Student: The target is a cupin type-2 domain-containing protein, with this sequence: MNIGEYKQLASLIRDTDVYKVYDLTQLNQLNVSLTELHIHKSTSGHAHDAADEVYFFIDGVGTIEIDGEKFKVKPGDMITVPGGKFHKVYNEGDKDLNFWTVFEKYEGRGK

The starting nanobody is: DVQLQASGGGSVQAGGSLRLSCVASQNLFIFYILGWYRQVPGSQRERVALIMQTLTNYAGSVEGRFTISRDNAKNSIYLQMNNLKPEDSAVYYCRATRDRKYWGQGTQVTVSS

Where do they meet?

Tutor: On target strands carrying hydrophobic Ile66, Phe71 and Ile79, alongside Glu69, Asp77 and Thr80, with Asp67, Pro82 and Lys85 in loops. The binder's CDR2 supplies most contacts. Numbering is sequential along each chain, not an antibody scheme. Every structure and outcome here is computed, not measured.

Student: What do the CDR2 edits Thr56Ile and Asn57Ile do? Thr56 grazes target Phe71 and Lys72, while Asn57 rests on Phe71 and hydrogen-bonds to the target's Lys70 backbone.

Tutor: Predicted affinity falls sharply, and no reliable pose emerges. Isoleucine's side chain cannot make that hydrogen bond, though either edit could be responsible.

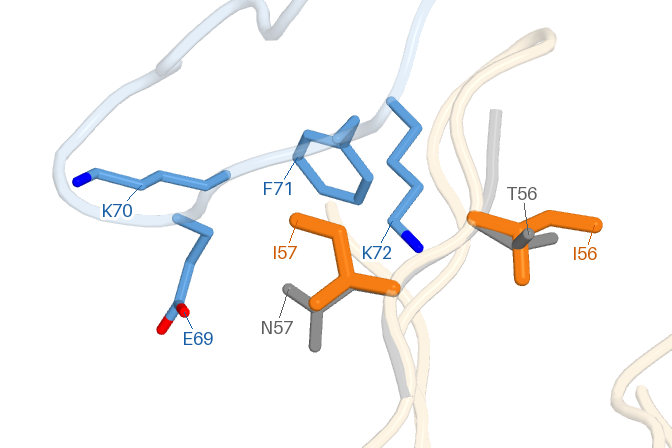
Thr56Ile and Asn57Ile overlaid on the earlier pose near target Lys70 and Phe71, with old side chains gray, new ones orange and target residues blue. In every panel, a dashed line is a polar contact in that particular model; the discussion ignores those that don't recur across predictions.

Student: And Leu55Phe with Asn57Asp? Leu55, also in CDR2, lies against target Phe71, Asp77 and Ile79.

Tutor: The variant scores far below the start in the predictions, with no dependable placement. Aspartate lacks asparagine's hydrogen-bond donor, and phenylalanine may crowd its neighbors.

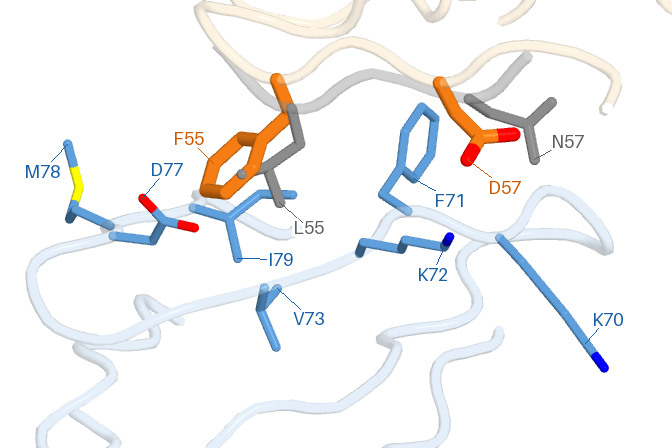
Leu55Phe and Asn57Asp near target Lys70, Phe71, Asp77 and Ile79.

Student: What about Ile33Tyr with Asn57Arg? Ile33, in CDR1, touches target Glu69 and Phe71.

Tutor: They are expected to hurt badly, leaving the pose uncertain. Both residues are larger and may not fit.

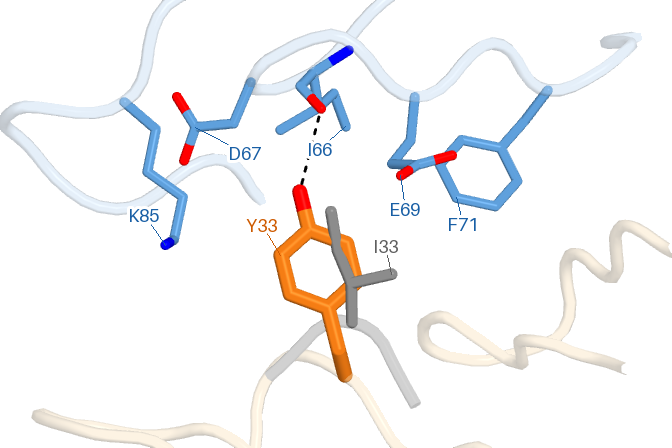
Ile33Tyr near target Ile66, Glu69 and Phe71.

Student: Suppose we combine Leu50His and Asn57Lys? Leu50, in CDR2, also touches target Glu69 and Phe71.

Tutor: Computed binding goes far down, again without a trustworthy pose. All these variants replace Asn57, suggesting that it matters, but none changes it alone.

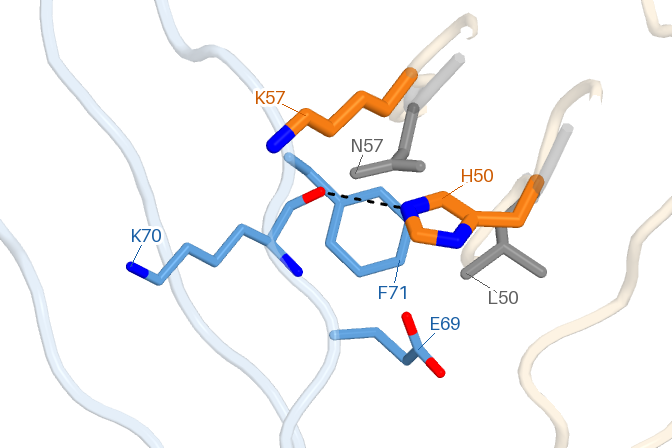
Leu50His and Asn57Lys near target Glu69, Lys70 and Phe71.

Student: How does Gln53Asn fare? This CDR2 glutamine contacts target Ile79 and Thr80, hydrogen-bonding to Thr80's backbone and side chain.

Tutor: It is computed to be very unfavorable, and the binder finds no convincing position. The shorter amide may struggle to reach Thr80 in this setting.

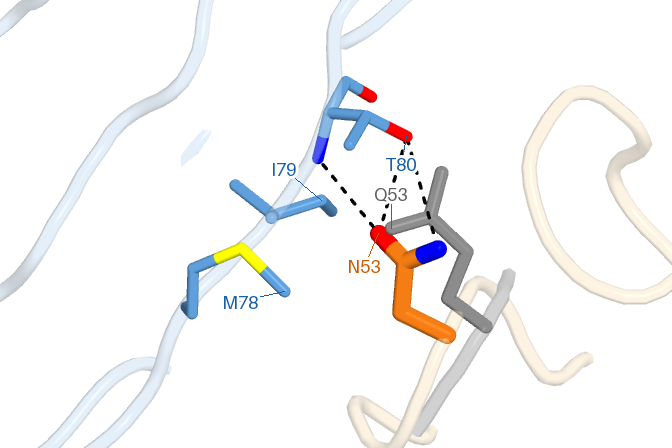
Gln53Asn near target Ile79 and Thr80.

Student: And Gln53Asn together with Met52Phe? Met52, in CDR2, sits against target Ile66, Phe71, Ile79 and Lys85.

Tutor: Predicted affinity rises, making this the incumbent, the design that further edits build on. Phe52 keeps methionine's partners and Asn53 makes both Thr80 hydrogen bonds, although Ile33 leaves target Phe71. Adding Phe52 rescues Asn53, perhaps because its rigid ring fills the hydrophobic patch and steadies the loop. Phe52 alone is untested.

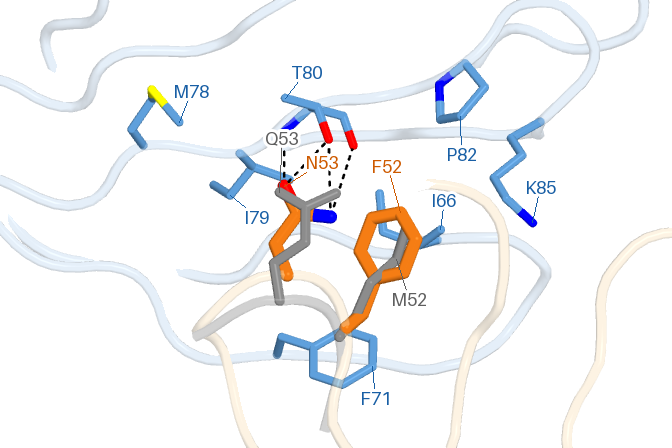
Met52Phe and Gln53Asn near target Ile66, Phe71, Ile79 and Thr80.

Student: What happens with Thr54His? This CDR2 threonine only brushes target Met78.

Tutor: Computed binding goes up, and His54 is carried forward. It contacts target Asp77 and Met78, hydrogen-bonding to Asp77 and the Met78 backbone, while Leu55 gives up Asp77. The longer, polar side chain apparently reaches partners that threonine cannot.

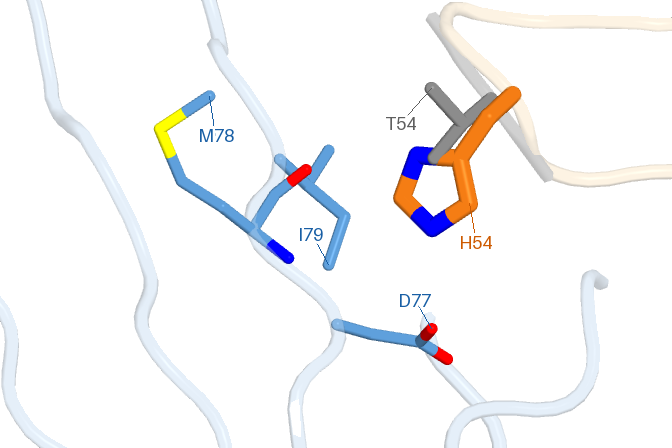
Thr54His near target Asp77 and Met78.

Student: What if His54Ile replaces that histidine, alongside Phe31Leu in CDR1? Phe31 rests on target Pro82, and its backbone hydrogen-bonds to target Lys85.

Tutor: The pair is expected to hurt greatly. Leu31 preserves both contacts, but Ile54 only skims target Asp77, Met78 and Ile79, and Phe52 loses Ile79. The missing histidine hydrogen bonds are the likelier cause, though neither edit is isolated.

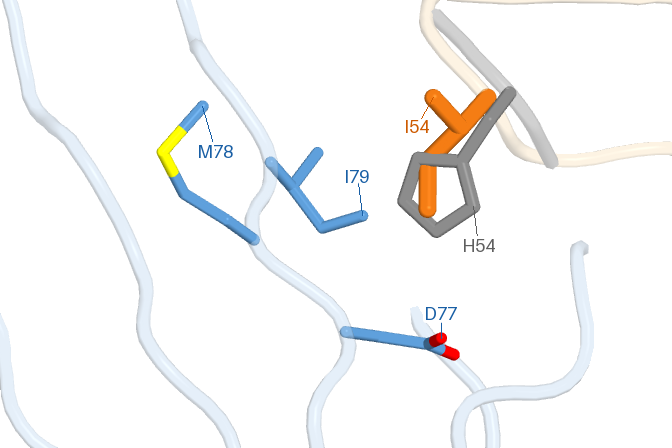
His54Ile near target Asp77, Met78 and Ile79.

Student: How about Phe52Pro, replacing the ring against target Ile66, Phe71, Ile79 and Lys85?

Tutor: Predicted affinity falls steeply, with no credible pose. Proline covers much less hydrophobic surface and may distort the loop's backbone.

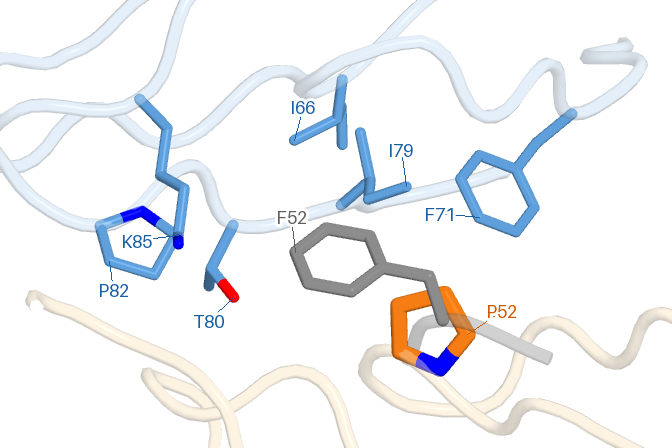
Phe52Pro near target Ile66, Phe71, Ile79 and Lys85.

Student: And Leu55Gln? Leu55 now nestles against target Phe71, Val73 and Ile79.

Tutor: Computed binding goes down a long way. Gln55 still touches Phe71 and Ile79 and adds hydrogen bonds to target Asp77 and the Lys72 backbone, and binder Glu63 forms a salt bridge with Lys72. But His54 loses its hydrogen bonds. Glutamine may compete with it for Asp77 while suiting the nonpolar surroundings poorly, so new hydrogen bonds need not be a net gain.

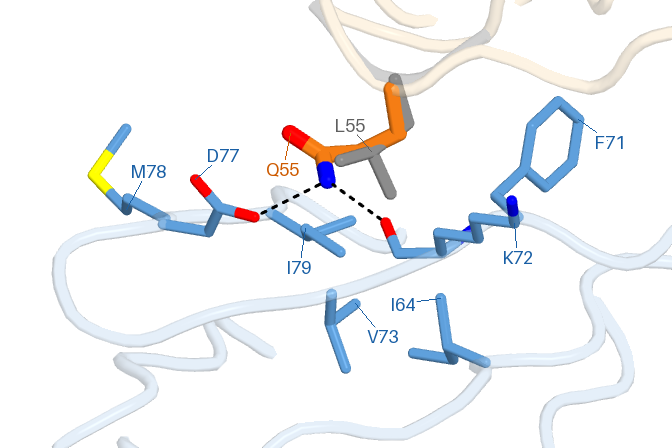
Leu55Gln near target Phe71, Lys72, Asp77 and Ile79.

Student: What do Ile33Lys and Arg95Tyr do? Ile33 now contacts target Ile66 and Glu69, and Arg95, in CDR3, forms a salt bridge with Glu69.

Tutor: Together they are computed to be strongly unfavorable, and no pose is reliable. Tyrosine cannot keep the salt bridge, and lysine may bring a charge too near hydrophobic residues.

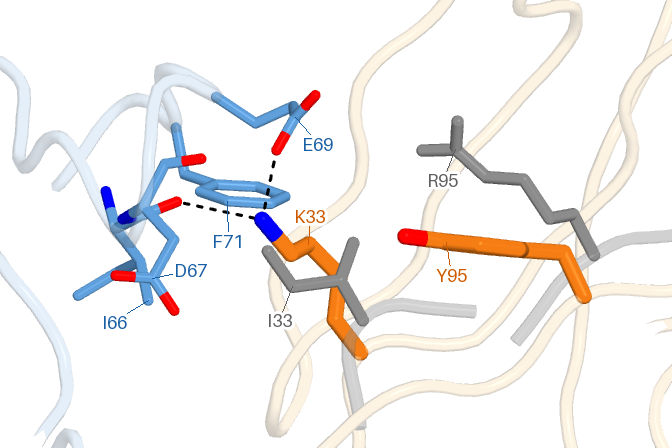
Ile33Lys and Arg95Tyr near target Ile66 and Glu69.

Student: What if Asn53His and His54Asn swap those neighbors? Asn53 hydrogen-bonds to target Thr80, and His54 to target Asp77 and the Met78 backbone.

Tutor: The modelled variant scores far below the incumbent, with its placement unresolved. Both residues remain polar, so each position probably needs a particular reach and geometry.

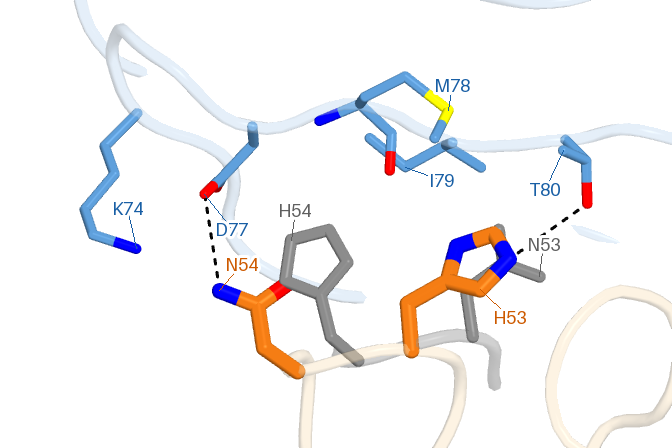
Asn53His and His54Asn near target Asp77, Met78 and Thr80.

Student: And Phe29Ser with Ile33Met, both in CDR1? Phe29 has no lasting target contact, while Ile33 touches target Ile66 and Glu69.

Tutor: They are expected to help, and both join the incumbent. Ser29 makes no steady contact either, and Met33 lies against target Phe71. Binder Tyr32 gains target Ile66 and Pro82 and a hydrogen bond to Asp67. Meanwhile Phe31 loses target Pro82 and Lys85, and Phe52 loses Lys85. CDR1 seems to resettle, and either edit could drive that.

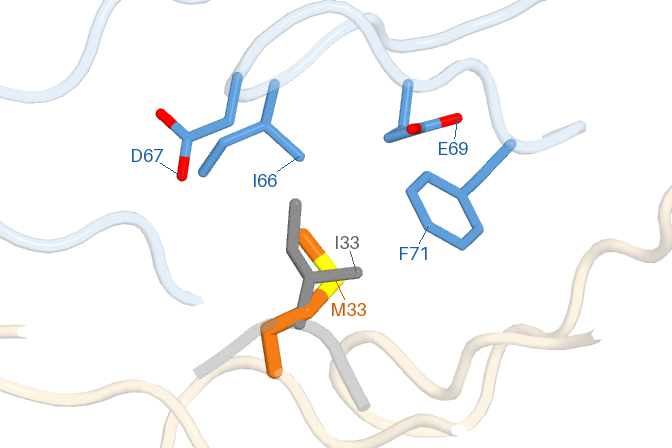
Ile33Met near target Ile66, Glu69 and Phe71.

Student: How do Phe52Ser and Leu55Ile fare? Both old residues touch target Phe71 and Ile79, and Phe52 also reaches Ile66.

Tutor: Predicted affinity falls drastically, and no convincing pose remains. Small, polar serine probably leaves the hydrophobic patch uncovered, though isoleucine's different branching may contribute.

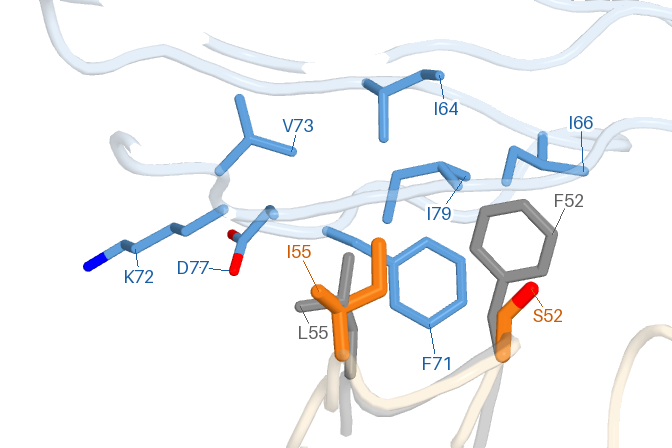
Phe52Ser and Leu55Ile near target Ile66, Phe71 and Ile79.

Student: What about Leu50Val, shortening the side chain against target Glu69 and Phe71?

Tutor: It is expected to hurt severely. Yet Val50 keeps both partners, and Met33 gains target Glu69, so the contacts do not explain the drop. Valine may simply fill the space less snugly.

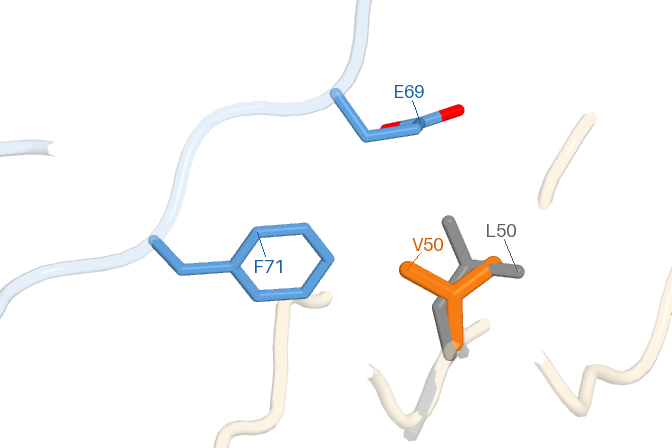
Leu50Val near target Glu69 and Phe71.

Student: And Tyr32His? Tyr32 contacts target Ile66, Pro82 and Lys85 and hydrogen-bonds to Asp67.

Tutor: Computed binding goes down. His32 keeps Pro82 and Lys85 but loses Ile66 and the hydrogen bond, although Met33 picks up Ile66. The smaller ring probably lacks the reach of tyrosine's hydroxyl.

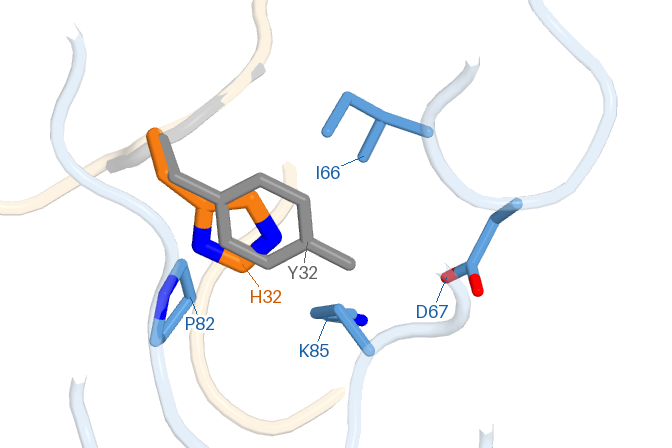
Tyr32His near target Ile66, Asp67, Pro82 and Lys85.

Student: What does Thr56Ser do? Thr56 only grazes target Phe71.

Tutor: Predicted affinity is about unchanged, so the incumbent keeps Thr56. Serine makes the same glancing contact, suggesting that the methyl group contributes little.

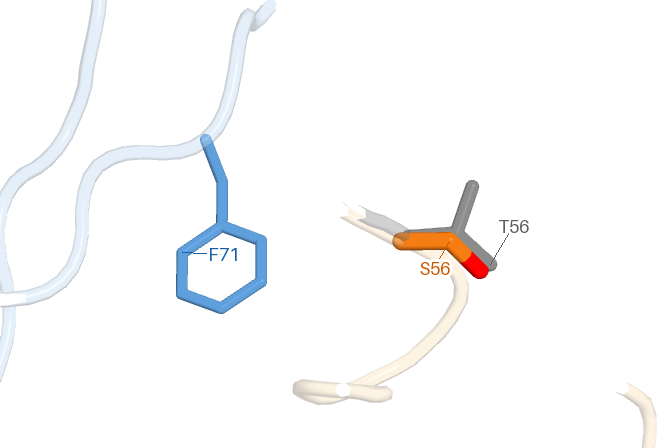
Thr56Ser near target Phe71.

Student: Which design is best overall?

Tutor: The one carrying Phe29Ser, Ile33Met, Met52Phe, Gln53Asn and Thr54His. It scores far above the start in the predictions, with moderate confidence in its interface. Its sequence is: DVQLQASGGGSVQAGGSLRLSCVASQNLSIFYMLGWYRQVPGSQRERVALIFNHLTNYAGSVEGRFTISRDNAKNSIYLQMNNLKPEDSAVYYCRATRDRKYWGQGTQVTVSS

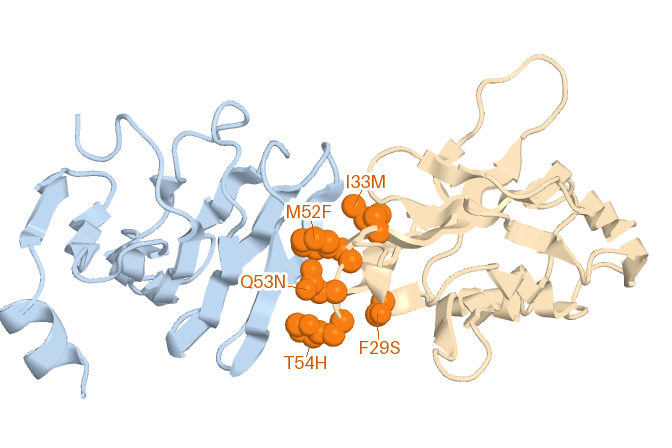
The final complex, with the target pale blue, the binder pale orange and side chains that differ from the start as orange spheres.

Student: So what does this target want from a binder?

Tutor: The predictions favor hydrophobic cover for target Ile66, Phe71 and Ile79, supplied by binder Phe52, Leu50, Leu55 and Met33. Around that patch, they favor polar groups with the right reach: Tyr32 to target Asp67, His54 to Asp77, Asn57 to the Lys70 backbone, and Asn53 to Thr80, provided Phe52 accompanies it. Target Glu69 pairs with a binder arginine, Arg95 at the start and framework Arg47 in the final model. Position 56 tolerates threonine or serine.

They disfavor shrinking Leu50 or Tyr32, putting proline at 52, or placing glutamine at 55. Serine at 52, swapping 53 and 54, and replacing Asn57 also look risky, though that evidence comes only from paired edits.